# Minibinder variants against a bacterial RidA family protein

The target is a bacterial RidA family protein: MAESKSRIRISTGTIYERTVGYSRAVKVGDQVFVSGTTSAVASGEIIGEGDPYLQTVQILQTISNALDEAGATLADVVRYRAYLTRIEDTPEVGRALSEVFGDIRPANTLVSILALADPRMLVEIDADAIIGSALEEESR

The starting minibinder is: RTEAEKRQFLLNAIKFLRSVLKRRGQLTDQIAGWLRDLRAATLNPGVTLDELKGMAEKYRDKTKNHLAKGFFQLMIRVLER

Computed backbone of the complex, before any changes:
């Protein structure tokens, strides 16, 4: 509840945030910037290993948790970027994105890249949200 | 990894799945009931991880909702470890 600055860091408390110099998410006013997220958990396990659809579903859950902590929801997401290591996984990743974001339809980028930090990571996603930008039908 | 961590994963997954399906108008009474029952079972230390896995397998096999099926499958994989 420290509201003395316009910038708030959302942390999962991992040592990597300090040693690499990043936050799970950063909130500035109504804007929330969620760091690039893979399906890796603290233990080093890749949830959904071998399955780009399941990795994407896990990633979106992790992003949703960070948004919740910042006072936002997935409905507030205005943009995401998806980075795939294998372009042929686009239909599977796109299906997961559509199932979660199909009613929200944020701006997006989806591209293939050479590699992620661990070869078992098939997908990484970052997301930007604006608190209060959700469509009217989500007024719960 | 630990039993507590696996149970927390299930609770988080249930919350997320319920929220998305509700927003999308896809949270049927049947799915809502399954998620309520699975959450209650997950919170009950007397229910084993194998019993939770069995519930997830049953719901995965019964649902026509692709996202729900994916989430039950994800829960199964986490519980198998």

All structures and binding effects here are computed estimates that await experimental confirmation.

## Binder helix 4 and the N-terminus

Is H to Y at position 66 worth pursuing for binding?

No, it is predicted to bind far worse than the starting design. Binder H66, in helix 4, nestles against target Y53, R95 and E99 and hydrogen-bonds to each. Tyrosine may be too bulky here, but the variant yields no reliable bound structure to check.

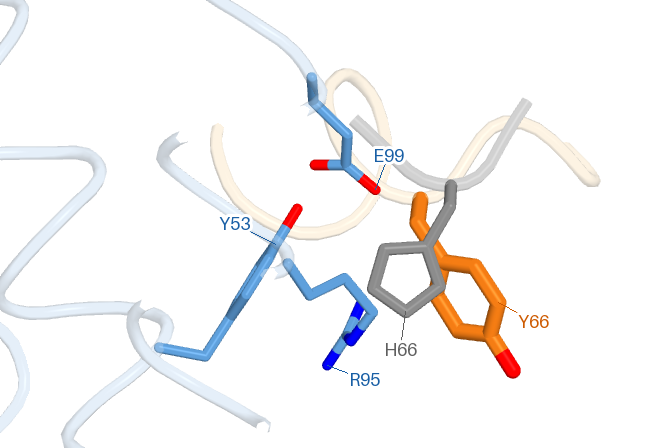
H to Y at position 66, with the old side chain gray, the new one orange, and target Y53, R95 and E99 blue. Throughout, dashed lines are the polar contacts of just the one model drawn; the discussion ignores those that don't recur across predictions.

What would you expect from H to D at position 66?

Expect much weaker binding. The binder cannot be placed with confidence, and one possibility is that aspartate is too short to reach histidine's partners.

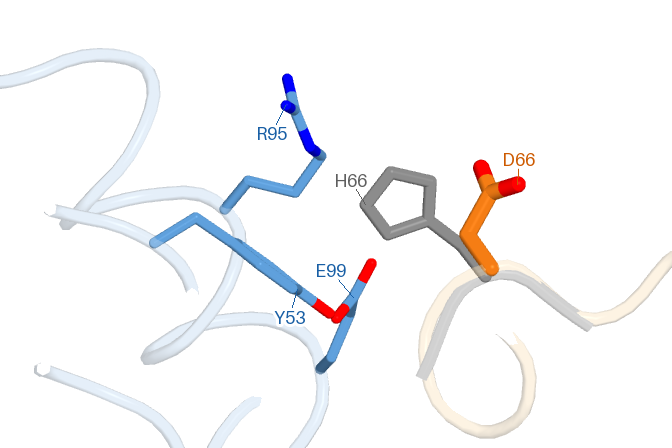
H to D at position 66, overlaid on the earlier pose beside target Y53, R95 and E99.

Does R to M at position 1 gain or lose affinity?

It gains a great deal of predicted affinity and becomes the running best. In the binder's N-terminal loop, arginine grazes target S43, while methionine brushes V41, S43 and E45. Such faint contacts do not explain the gain.

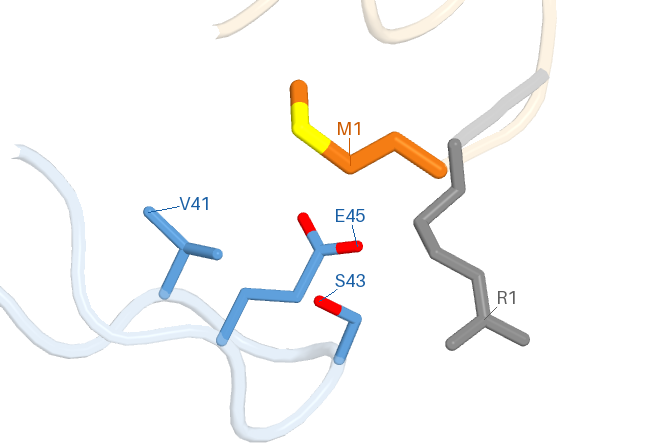
R to M at position 1, near target V41, S43 and E45.

## Binder helix 1 near target Q61 and D103

Does A to E at position 13 outperform the running best?

No, it is predicted to underperform badly. Binder A13 lies close enough to target Q61 for a backbone hydrogen bond. Glutamate gives no dependable pose, perhaps because a long, charged side chain has no room.

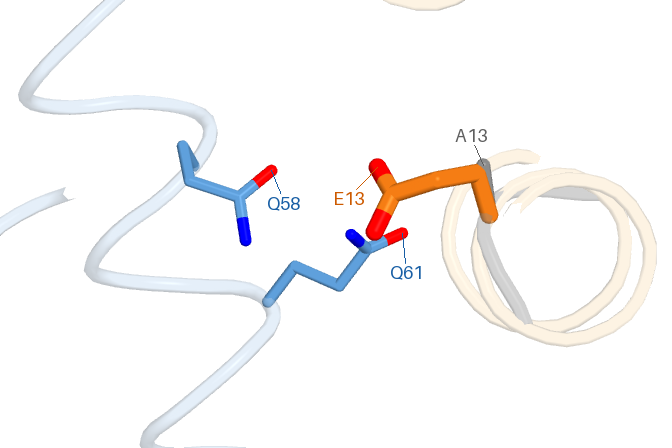
A to E at position 13, overlaid on the earlier pose beside target Q58 and Q61.

Is it correct to say that R to Y at position 23 improves binding?

No, modelled binding is weaker. Binder R23 forms a salt bridge with target D103 and a hydrogen bond to the V100 backbone. Tyrosine still touches target I104 and reaches A75 and R140, but gives up those polar links, while binder R24 loses packing on target G102 and D103. The new contacts apparently do not compensate.

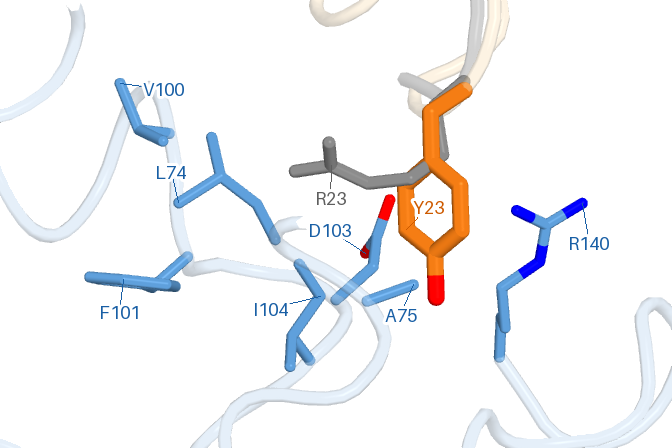
R to Y at position 23, among target A75, V100, D103, I104 and R140.

Does A to L at position 13 make a tighter or a looser binder?

Much looser, by prediction. No convincing complex emerges, so the backbone bond to target Q61 is in doubt. Since uncharged leucine fares as poorly as glutamate, size is the likelier problem.

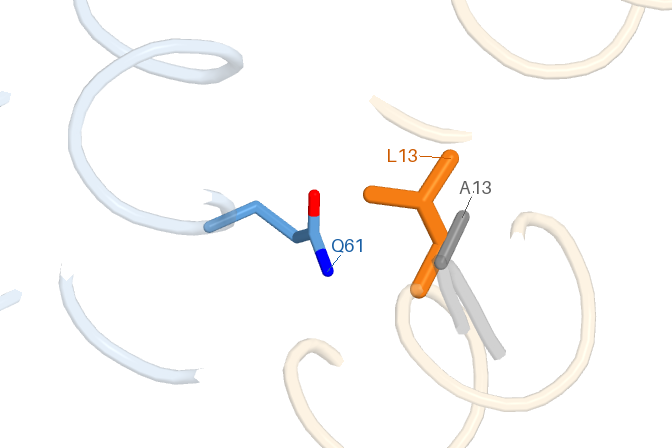
A to L at position 13, facing target Q61.

## The shared face of binder helices 1 and 4

Is H to E at position 66 worth pursuing?

Not for binding, which is predicted to be about unchanged, so histidine stays. Glutamate trades histidine's network for a backbone hydrogen bond with target Y53, and binder M1 settles against target E45. The full network thus seems dispensable, and negative charge alone cannot explain the aspartate result. Glutamate's extra length may matter.

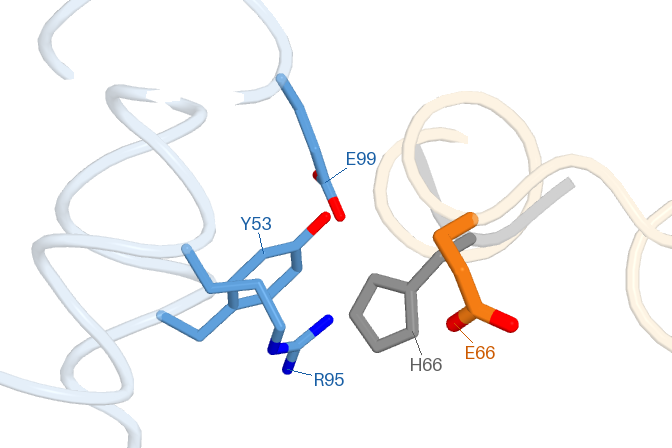
H to E at position 66, beside target Y53, R95 and E99.

What would you expect if L to E at position 67 were tested?

Expect far weaker binding. Binder L67 rests against target E99 and V100. The variant has no trustworthy pose, plausibly because it puts a negative charge beside both an acid and a nonpolar side chain.

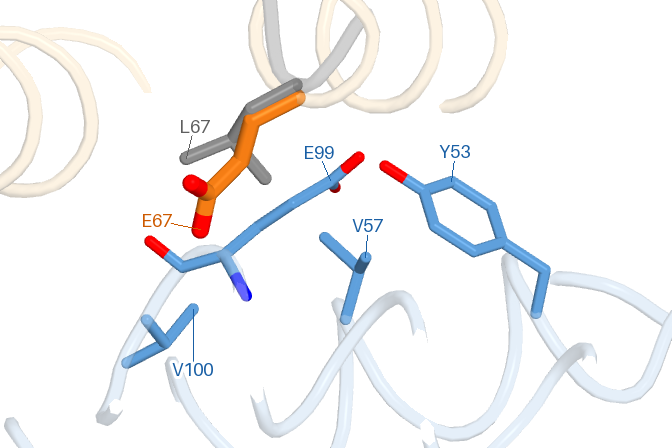
L to E at position 67, overlaid on the earlier pose near target Y53, V57, E99 and V100.

Do F to Y at position 16 and L to P at position 67 together gain or lose affinity?

They lose much predicted affinity. Both positions let go of target V100, although Y16 keeps the ring's other contacts and P67 still meets target E99. Proline may distort helix 4, and the added hydroxyl may suit a largely nonpolar site poorly, but this round cannot separate them.

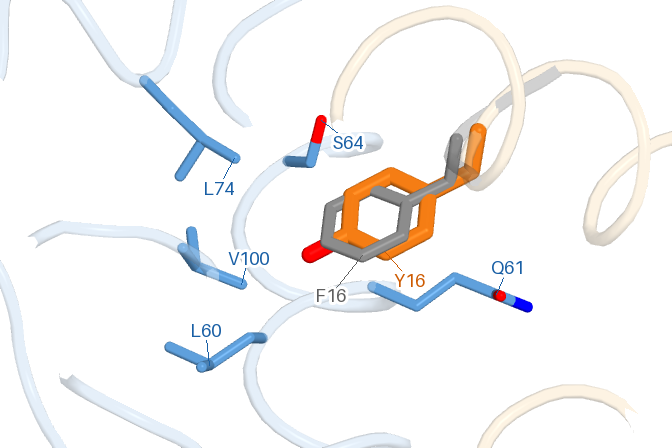
F to Y at position 16, among target L60, Q61, S64, L74 and V100.

Does F to Y at position 9, with L to N at position 74, outperform the running best?

Yes, it is predicted to bind better, and both mutations carry forward. Binder Y9 keeps its packing against target Q58 and adds a hydrogen bond to it. Binder N74 gives up target V57 and Q58, stays against I47 and L54, and hydrogen-bonds to the L54 backbone. These new bonds may outweigh others lost elsewhere, though neither mutation can be credited alone.

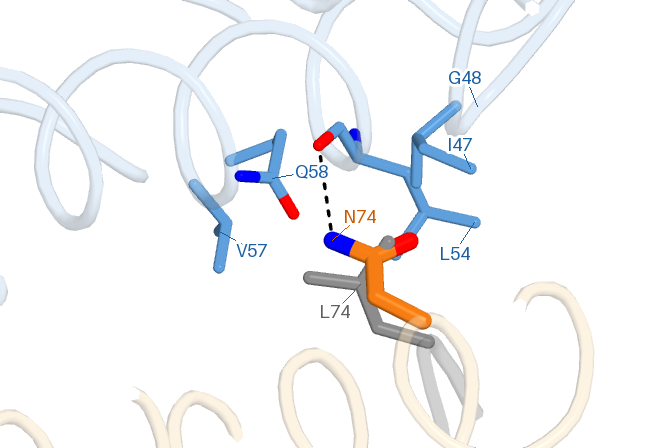
L to N at position 74, near target I47, L54, V57 and Q58.

Is it fair to say that R to Y at position 24, with L to R at position 67, beats the running best?

No, computed binding is far worse. Y24 hydrogen-bonds around target D103 but cannot keep arginine's salt bridge. R67 exchanges packing on target V57, E99 and V100 for a hydrogen bond to the E99 backbone. The binder shifts and its Y9 leaves target Q58; either mutation could be responsible.

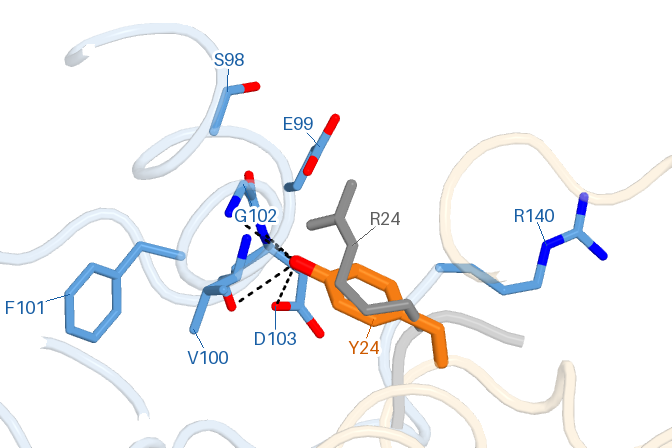
R to Y at position 24, beside target E99, V100, G102 and D103.

Is the binder tighter or looser with R to V at position 77?

Neither; predicted affinity roughly matches the running best, which keeps arginine. Both side chains only skim target I47 from helix 4, so little seems to be at stake.

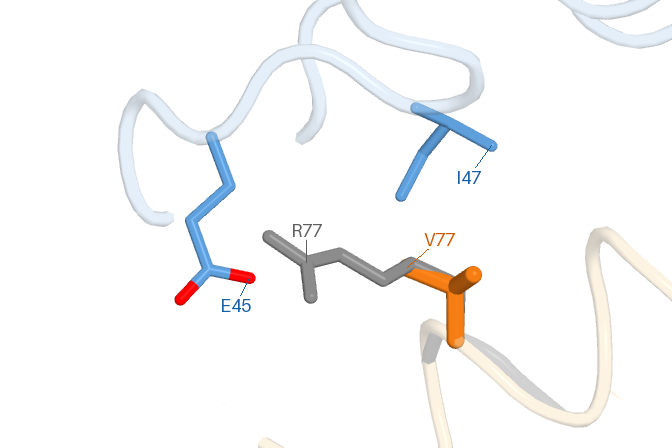
R to V at position 77, near target E45 and I47.

## Binder helix 1 around target V100

Is V to L at position 20 worth pursuing?

No, it is predicted to bind far worse. Either residue touches target V100, but with leucine, binder R24 loses its packing on target G102 and D103 and its salt bridge. The larger side chain may wedge this end of the helix away.

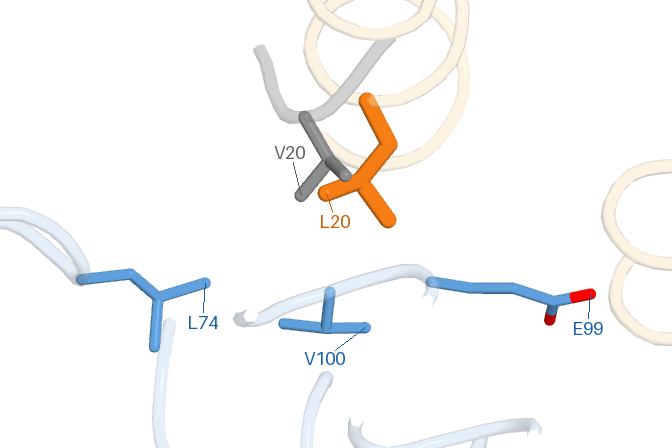
V to L at position 20, facing target L74, E99 and V100.

What would you expect from F to L at position 16?

Expect much weaker binding. The binder's ring spans target L60, Q61, S64, L74 and V100, whereas leucine misses S64 and L74. Binder Y9 also loses its hydrogen bond to target Q58. Being nonpolar is apparently not enough without the ring's breadth.

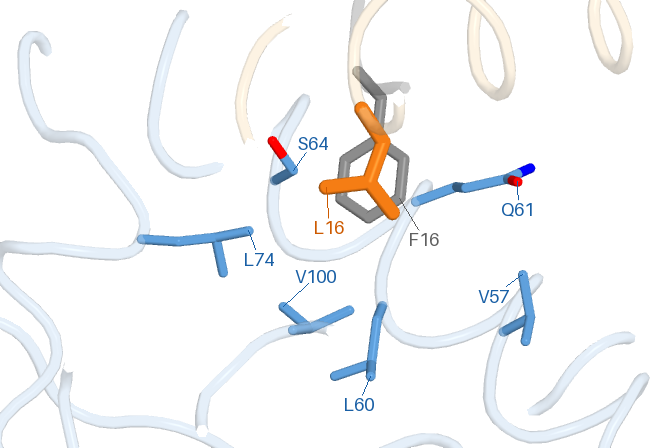
F to L at position 16, among target L60, Q61, S64, L74 and V100.

Does F to T at position 16 gain or lose affinity?

It loses predicted affinity heavily. No reliable complex is found, and small, polar threonine probably leaves the ring's site mostly empty.

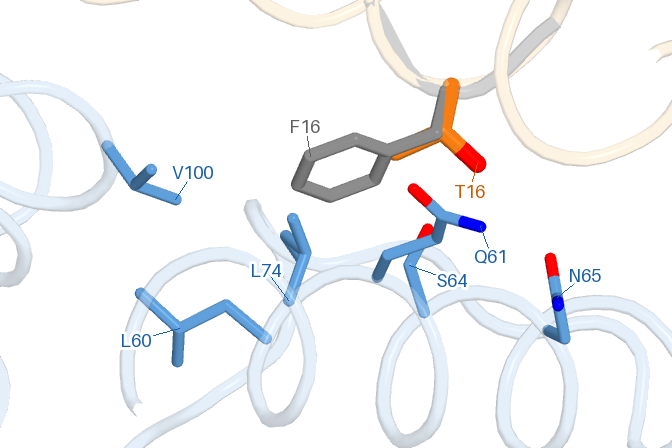
F to T at position 16, overlaid on the earlier pose among target L60, Q61, S64, L74 and V100.

Does R to K at position 23, with R to P at position 24, outperform the running best?

No, it is predicted to underperform. Both arginines form salt bridges with target D103 and hydrogen-bond to the nearby backbone, while their replacements hardly reach D103. Lysine keeps the charge but lacks arginine's broad bonding head, and proline may disturb the helix. Their separate costs are unknown.

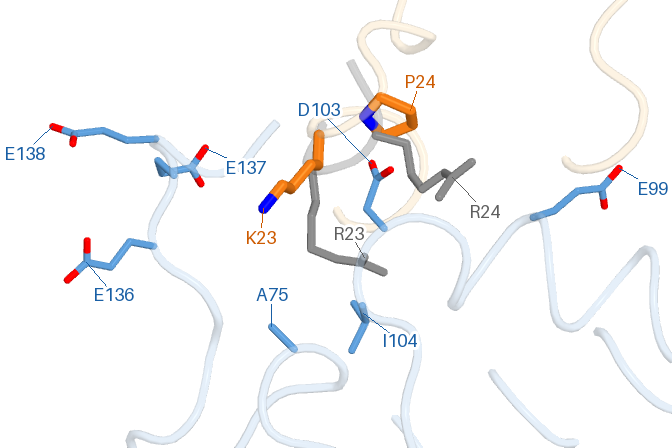
R to K at position 23 and R to P at position 24, near target E99, D103, I104 and E137.

## The binder's terminal loops

Is it correct to say that R to L at position 81 improves on the running best?

Yes, predicted binding is better, and the mutation is kept. The binder's C-terminal residue still leans on target E45 but loses its salt bridge there. These contacts do not account for the improvement.

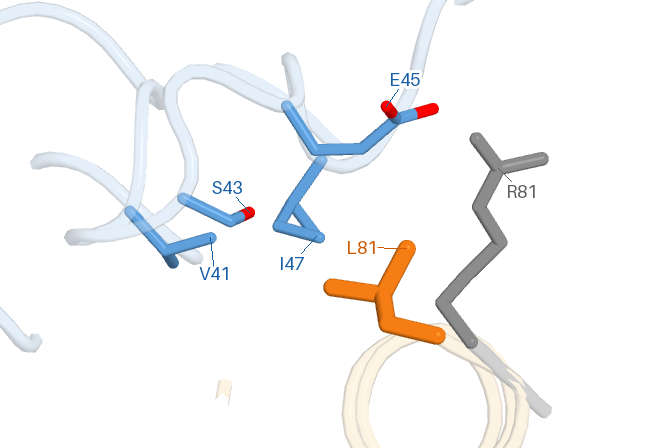
R to L at position 81, near target V41, S43, E45 and I47.

Does M to Q at position 1 make a tighter or a looser binder?

Neither; modelled affinity is about the same, and methionine stays. Methionine sits against target V41, which glutamine only brushes. The earlier gain may therefore owe more to removing arginine than to adding methionine.

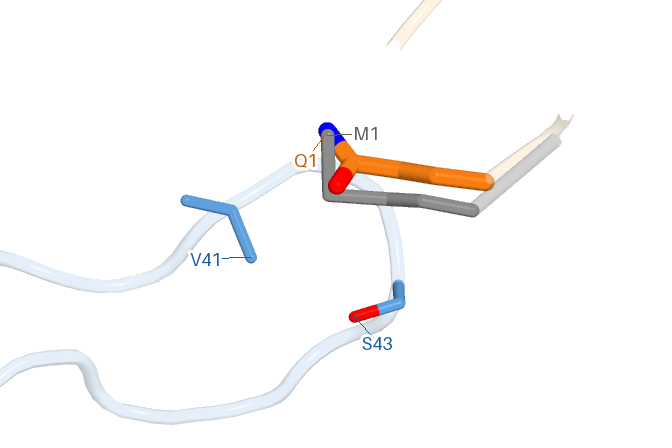
M to Q at position 1, near target V41 and S43.

## The whole interface

Which design ranks best overall?

It combines R to M at position 1, F to Y at position 9, L to N at position 74 and R to L at position 81. Its interface is confidently modelled, and it is predicted to bind far better than the start.

Its sequence is: MTEAEKRQYLLNAIKFLRSVLKRRGQLTDQIAGWLRDLRAATLNPGVTLDELKGMAEKYRDKTKNHLAKGFFQNMIRVLEL

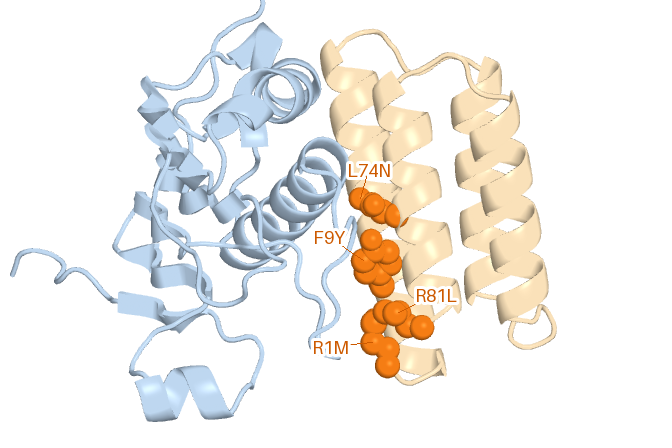
The final complex, with the target pale blue, the binder pale orange and side chains that differ from the start as orange spheres.

What does this target want from a binder?

The predictions favor a closely fitted nonpolar center around target V100, with phenylalanine at binder position 16, valine at 20 and leucine at 67. Beside it, they favor small alanine at 13 and arginines at 23 and 24 to pair with target D103, although 24 is only varied alongside other mutations. Position 66 accepts histidine or glutamate. Tyrosine at 9 and asparagine at 74, both able to hydrogen-bond, are favored as a pair. Uncharged residues do better than arginine at either end of the binder, while 77 tolerates arginine or valine.

The predictions disfavor extra bulk at 13 or 20, smaller side chains at 16, tyrosine at 23, and tyrosine or aspartate at 66. Charge at 67 and proline at 24 or 67 also look best avoided, though of these only glutamate at 67 is tested alone.